Minibinder variants against an ADF-H domain protein from Zingiberales

The binder covers one helical face of the target, an ADF-H domain-containing protein from Zingiberales, along with a neighboring loop and a lysine on a nearby strand. This surface is largely nonpolar in the middle and charged at both ends.

Target sequence: MAFLRSSSNASSGMGVAEDCRDIFLELQRKKTHRYVIFKIDEKQKQVIVEKTGGATESYDDFLASLPENDCRYAVYDFDFVTEENCQKSKIFFIAWSPSISRIRAKMLYATSKDRFRREMDGVHYEIQATDPSEVDLEILRDRAH

Starting binder, 88 residues: SQQEEMLKVLALSEKALKTRKKADYEEAMEAITDFFTAEPYVEDDIDLQLLYIAVGLAYLSSRVGEPGTEGKRQETLARVKALQKKIQ

Here is the predicted structure of the unmutated complex.
């Protein structure tokens, strides 16, 4: 009896491209990116950086970057000023999975999230969203308080 | 065969749902990932059932040791057993 060792030992699960961590660290530490959009590259069997958003982009620019009919992961650096006039930053991880996405895409993003999240050390909040109303800016604002 | 590979995925899923260990959930989710990146489409109903199983496993994996998850675990286990029966 042989063990089943085909892809499970060498390429088991969804990989994470090295620049995903590097770009996240830039967002976290250097504040050069307002957000990062990640996608699963099925051919390479790994999560890759699709797009970065600049520090001057609006939340509406971010939402417009999320496809209506496909899944993504994203991080968004939410800046705000407290009642005491202190500048604060909270990093949101967003698992974007519209209900009209391909079934297999929704499945791959669901099973790959935990491994990917381990590369995103320092995320403060996570949102699972299936439509724009679940990631409205007020939701982020409410969570950050 | 595709059927044999799916039964292996479902066996790993069932194991995780019984042991409730994080590592077993992760192994099952990796097996689902590997199945979908390697296998051609089956049929939409089967893909949909695997989606519900995957979402259930992901939910439980992130909440190992938390109260209030038994309903989701039993629901997900029932889906695994139903799909096992359907594809045999």
């Amino acid at each position: 009896m042989a063990f089943l060792r085909s892809s499970s030992n060498a390429s088991s699960g969804m990989g994470v491209a090295e620049d995903c961590r590097d770009i996240f660290l830039e967002l976290q530490r250097k504040k050069t990116h307002r957000y990062v959009i990640f996608k699963i590259d099925e051919k390479q069997k790994q999560v890759i950086v699709e797009k970065t958003g600049g520090a001057t982009e609006s939340y509406d620019d971010f939402l417009a970057s999320l496809p209506e009919n496909d899944c993504r992961y994203a991080v968004y650096d939410f800046d705000f000023v407290t009642e005491e006039n202190c500048q604060k930053s909270k990093i949101f991880f967003i698992a974007w999975s519209p209900s009209i996405s391909r079934i297999r895409a929704k499945m791959l993003y669901a099973t790959s999230k935990d491994r990917f999240r381990r590369e995103m050390d320092g995320v403060h909040y996570e949102i699972q969203a299936t439509d724009p109303s679940e990631v409205d800016l007020e939701i982020l604002r409410d969570r950050a308080h | 065969s595709q059927q044999e590979e799916m039964l292996k995925v479902l066996a790993l899923s069932e194991k995780a749902l019984k042991t409730r260990k994080k590592a077993d959930y992760e192994e099952a989710m990796e097996a689902i990932t590997d199945f979908f990146t390697a296998e051609p489409y089956v049929e939409d109903d089967i893909d949909l059932q695997l989606l519900y199983i995957a979402v259930g496993l992901a939910y439980l994996s992130s909440r190992v040791g938390e109260p209030g998850t038994e309903g989701k675990r039993q629901e997900t286990l029932a889906r695994v057993k139903a799909l096992q029966k359907k594809i045999q």

All structures and outcomes here are predicted rather than measured, so real binding may differ.

The binder's second helix runs past target Thr111, Asp114, Arg115 and Arg118 and reaches target Ser12, Gly13 and Lys45. Its third helix covers target Ile103, Lys106 and Met107, and the loop between these helices meets target Arg104. Each trial edits the working design, meaning the best binder so far, and is compared with it.

1. Y41S scores far below the starting design and is dropped. Binder Tyr41 lies in the loop, against target Arg104, and with serine there the binder cannot be placed reliably. The large ring may support the arginine or the loop's shape in a way that a small polar group cannot.

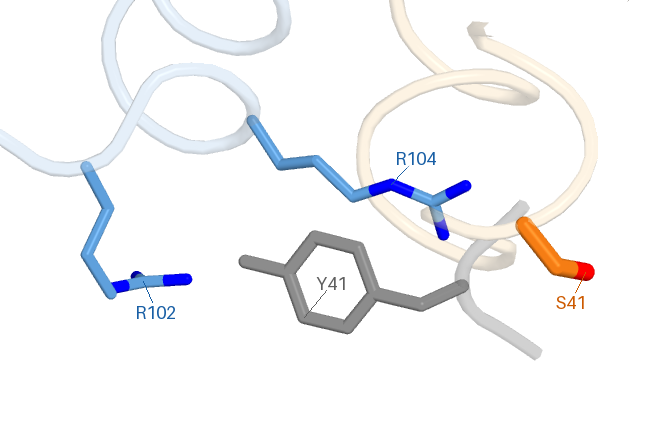
Y41S laid onto the earlier pose near target Arg102 and Arg104, with the old side chain gray, the new one orange and target residues blue. Here and below, any dashes link polar atoms that lie close in one sampled model; only those that persist from model to model count as bonds in the text.

2. E30D+I32L comes out far behind, and neither edit is kept. In the second helix, binder Glu30 hydrogen-bonds to target Ser12 and pairs with Arg115, while binder Ile32 rests on target Met107 and Thr111. The variant has no dependable pose, and this trial alone cannot say which edit is responsible.

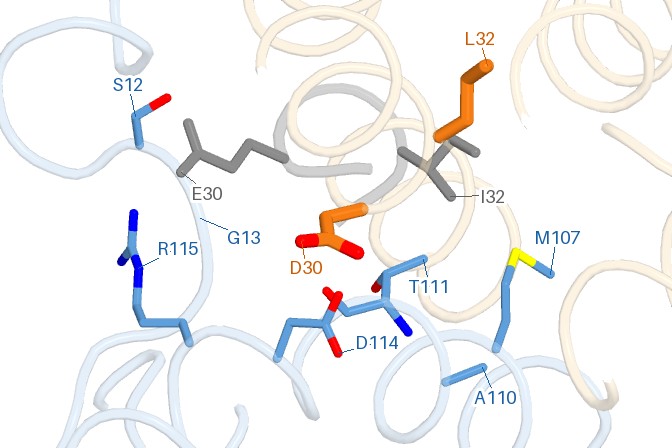
E30D+I32L laid onto the earlier pose, with target Ser12, Met107, Thr111 and Arg115.

3. L51Y comes out ahead and enters the working design. Like the leucine, Tyr51 in the third helix touches target Ile103, Lys106 and Met107. Further along, binder Ala54 now meets target Met107 and binder Ala58 meets target Ala110. The broader ring probably seats the helix better on this patch, although binder Glu26 ends up near the similarly charged target Asp114.

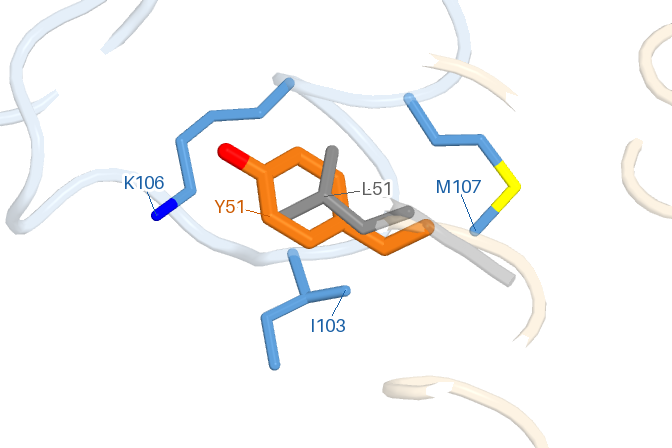
L51Y beside target Ile103, Lys106 and Met107.

4. E30D scores above the working design and is carried forward. With Tyr51 present, binder Glu30 contacts target Ser12 and Gly13 but no longer pairs with Arg115. The shorter Asp30 restores that salt bridge while staying against the target loop, and binder Asp34 gains a hydrogen bond to target Ser12. This makes I32L the likelier problem in trial 2, though the background differed there.

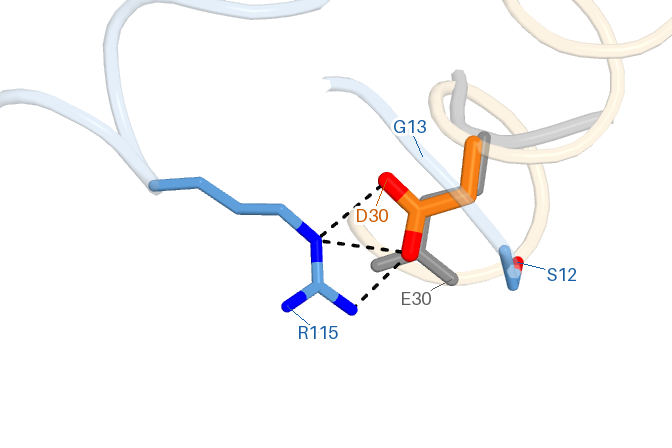
E30D with target Ser12, Gly13 and Arg115.

5. E26R scores about level and is not adopted. Binder Glu26, in the second helix, forms a salt bridge with target Arg118 but sits close to Asp114. Arginine loses that bridge and lies against target Arg118, apparently trading one mix of favorable and repulsive contacts for another.

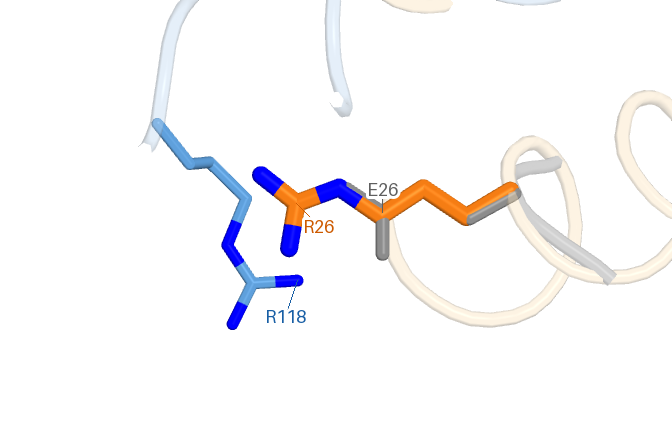
E26R next to target Arg118.

6. M29T falls far behind in the prediction, so methionine stays. Both side chains touch target Thr111 from the second helix, and the contacts do not explain the drop. Threonine is shorter and less suited to a helix, either of which could matter.

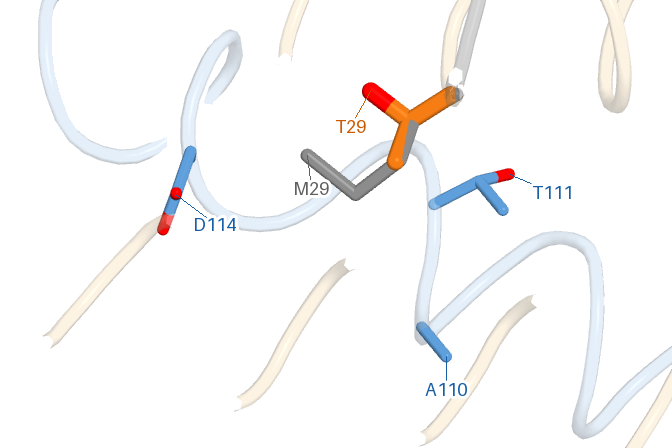
M29T with target Ala110, Thr111 and Asp114.

7. E26R+D47E comes out ahead, and both edits are kept. In the working design, Asp47 of the third helix only grazes the target, whereas the longer Glu47 lies on target Ile103 and forms a salt bridge with Arg104. Binder Arg26 now pairs with target Asp114 while remaining against Arg118. Binder Ala54 and Ser61 lose their contacts with target Met107 and Asp114, respectively. Since E26R alone was neutral, D47E probably drives the gain, though the two may cooperate.

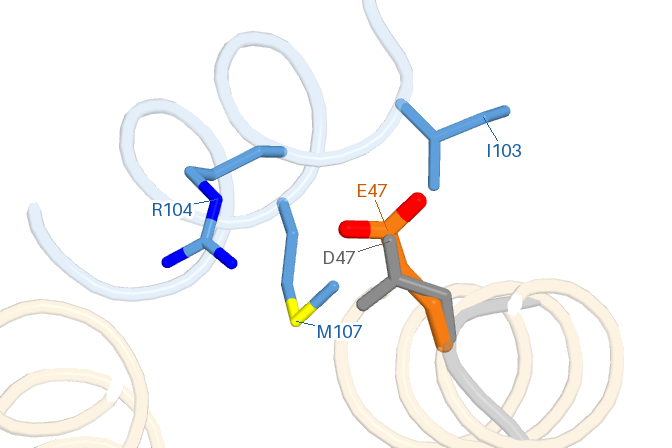
D47E with target Ile103, Arg104 and Met107.

8. D34L scores below the working design and is set aside. From the second helix, binder Asp34 hydrogen-bonds to target Ser12 and the Gly13 backbone and forms a salt bridge with Lys45. Leucine still touches the target loop but can make none of those polar interactions, which likely explains the loss.

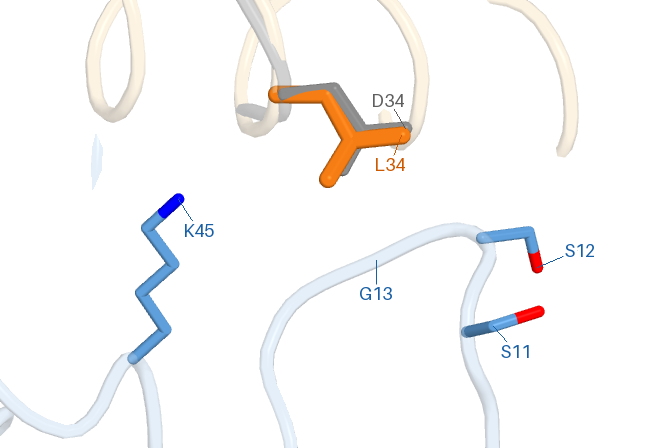
D34L with target Ser12, Gly13 and Lys45.

9. F36Q makes little difference, and phenylalanine stays. Binder Phe36, late in the second helix, leans on target Arg104 and Met107. Glutamine keeps the Met107 contact and the main-chain hydrogen bond to Arg104, and adds hydrogen bonds to the target backbone at Arg104 and Leu108. It also replaces binder Thr33 against target Leu108, while binder Ala54 regains target Met107. The new contacts may offset the missing ring.

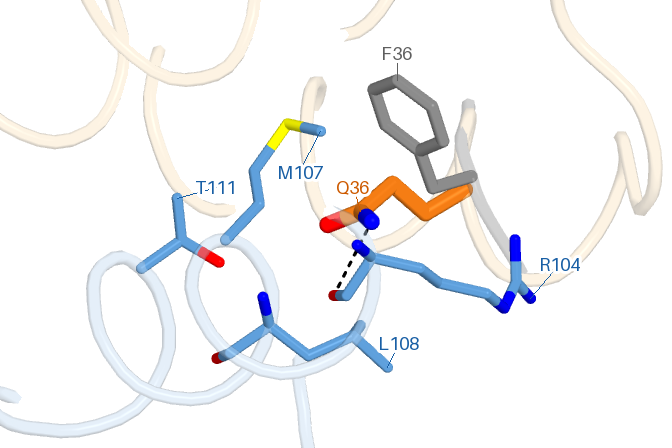
F36Q among target Arg104, Met107, Leu108 and Thr111.

10. P40Q+E47Q comes out roughly even and is not carried forward. Binder loop position 40 loses its backbone hydrogen bond to target Arg104. Binder Gln47 gives up the salt bridge to that arginine but stays on target Ile103, and binder Ala54 again meets target Met107. The charge at position 47 therefore seems dispensable, at least in this pairing.

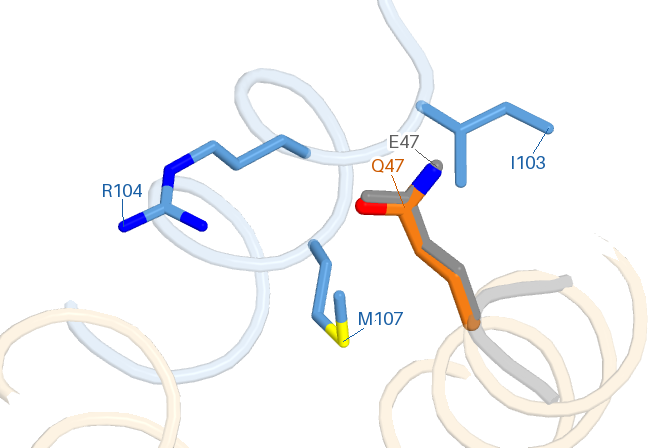
E47Q with target Ile103, Arg104 and Met107.

11. T37E scores far below the working design and is rejected. Binder Thr37, at the end of the second helix, touches target Lys45. Glutamate also touches the lysine but forms no salt bridge, and binder Asp34 loses its own bridge to it. Another carboxylate one turn from Asp34 plausibly disturbs the existing pairing.

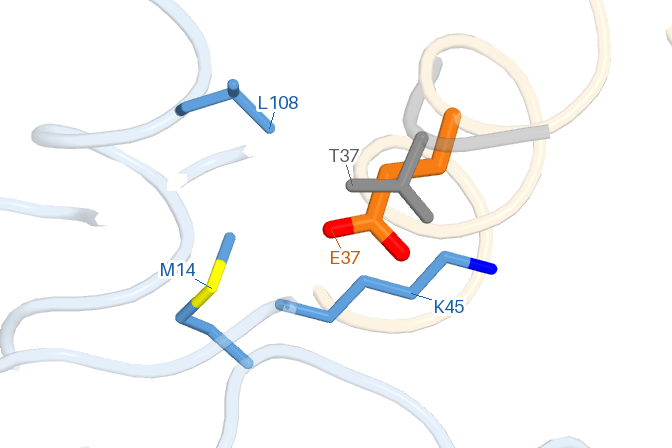
T37E near target Met14, Lys45 and Leu108.

12. P40E ends about level, so proline remains. The binder loop keeps its backbone hydrogen bond to target Arg104, although binder Phe36 no longer lies against that arginine. A bond made by the main chain need not depend on the side chain, which fits this result.

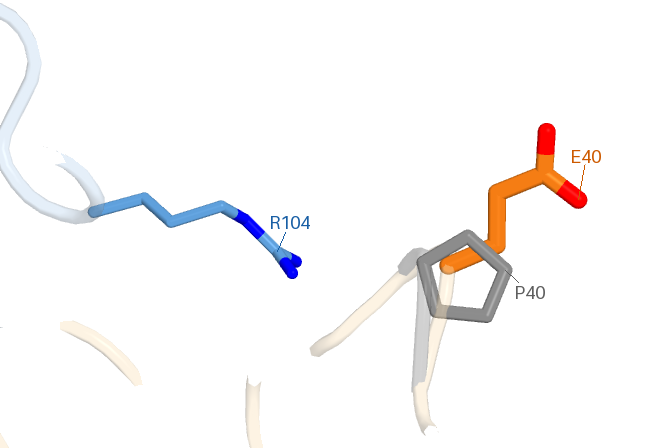
P40E beside target Arg104.

13. P40L also scores about the same and is not kept. Binder Leu40 loses the backbone hydrogen bond and only brushes target Arg104. Taken with the glutamine and glutamate variants, this suggests that neither the proline nor its hydrogen bond is essential.

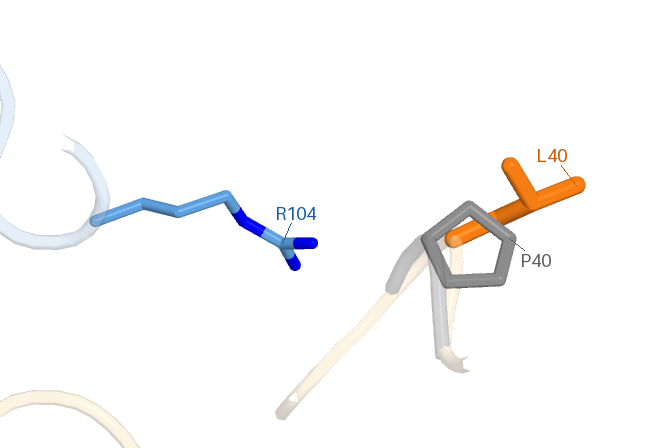
P40L beside target Arg104.

14. E47L comes out far behind, and glutamate is retained. Binder Glu47 contacts target Ile103 and Arg104, whereas the leucine variant has no trustworthy placement. Since glutamine was tolerated in trial 10, lost charge alone is an unlikely cause. A branched, wholly nonpolar side chain may be a poor neighbor for the arginine.

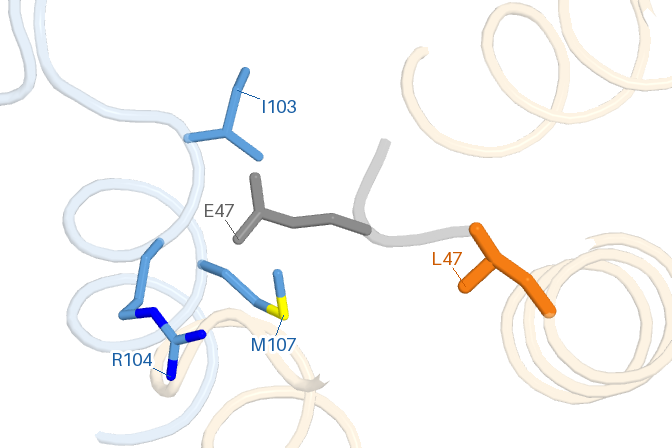
E47L laid onto the earlier pose, with target Ile103, Arg104 and Met107.

15. F36L+Y51E scores far below the working design and is discarded. Binder Leu36 keeps target Met107 but loses Arg104, while binder Glu51 leaves target Lys106 and pairs with Arg104. The binder shifts, separating its Lys22 from target Asp114 and its Arg26 from target Arg118. The new salt bridge apparently cannot make up for these losses, though the two edits' effects cannot be separated.

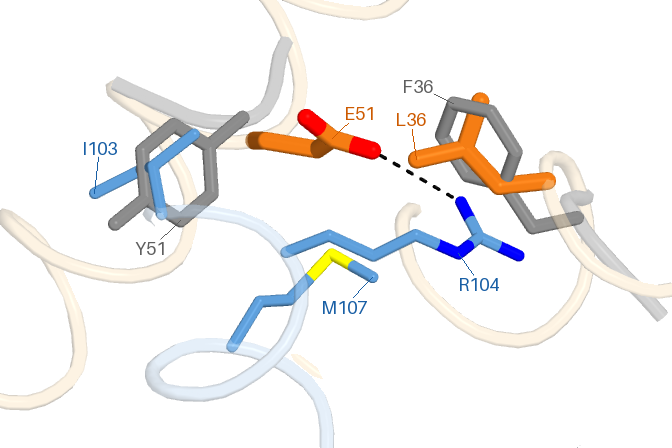
F36L+Y51E, with the old binder laid onto the new pose near target Ile103, Arg104 and Met107.

16. Y41Q+Y51Q lands far behind, so both tyrosines stay. Binder Tyr41 only skims target Arg104 in the working design, and Gln41 makes no lasting contact. Binder Gln51 keeps target Ile103 and Met107 but loses Lys106, and the binder adopts a different pose. Trials 1 and 3 suggest that either ring could matter.

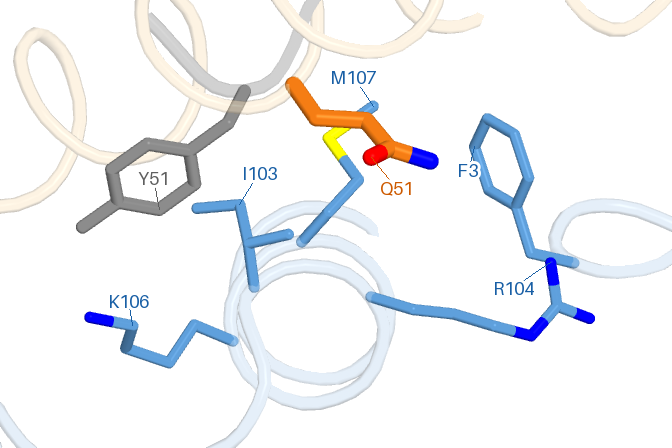
Y51Q with target Ile103, Arg104, Lys106 and Met107.

17. D30E+D34L scores far below the working design and is not taken up. Binder Glu30 loses the salt bridge to target Arg115 and hardly reaches the target loop, while binder Leu34 holds none of the aspartate's contacts with target Ser12, Gly13 and Lys45. The drop exceeds that of D34L alone, consistent with the shorter acid fitting better at position 30.

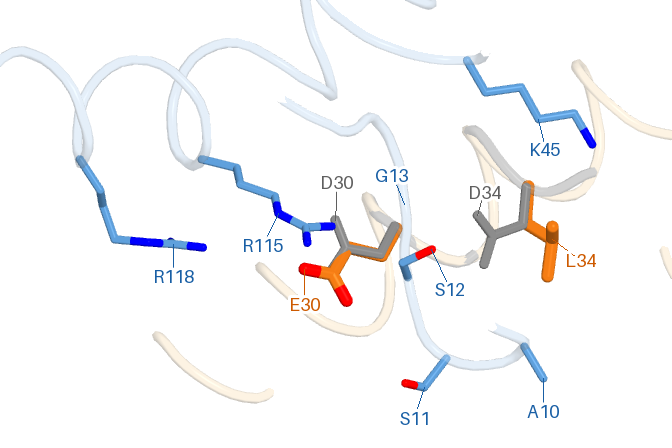
D30E+D34L with target Ser12, Gly13, Lys45 and Arg115.

The best design overall is the one from trial 7, carrying E26R+E30D+D47E+L51Y. It scores far above the start, and its interface is predicted with confidence.

Final binder: SQQEEMLKVLALSEKALKTRKKADYREAMDAITDFFTAEPYVEDDIELQLYYIAVGLAYLSSRVGEPGTEGKRQETLARVKALQKKIQ

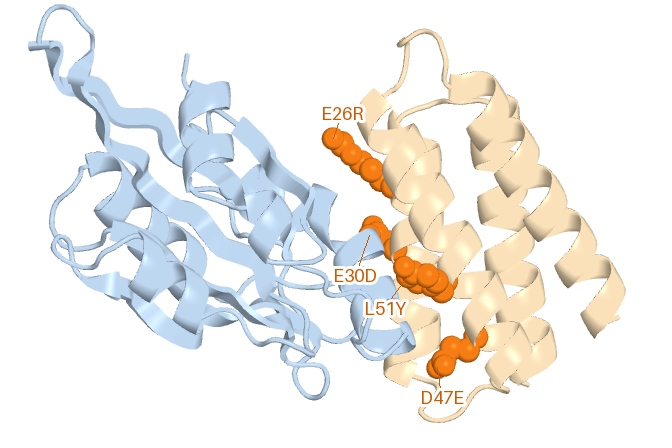
The final complex, with the target pale blue, the binder pale orange and the side chains that differ from the start as orange spheres.

For the nonpolar middle of this site, the predictions favor substantial side chains: binder Tyr51 over target Ile103, Lys106 and Met107, and binder Met29 and probably Ile32 against target Thr111. Binder Thr33 and Leu50 also line this region but were not varied. Binder position 36 accepts phenylalanine or a hydrogen-bonding glutamine. In the binder loop, tyrosine is favored at 41, while 40 tolerates several kinds of side chain.

At the edges, the predictions favor polar side chains of suitable length. Short aspartates at binder positions 30 and 34 suit the target's Ser12 loop, Arg115 and Lys45, and a longer glutamate, or perhaps glutamine, at 47 suits target Ile103 and Arg104. Binder Lys22 and Arg26 pair with target Asp114, though the arginine brings no gain alone. The choices to avoid, by these predictions, are leucine at binder position 34 or 47, threonine at 29, an extra acid at 37, and variants that replace the tyrosines at 41 or 51 with smaller polar residues.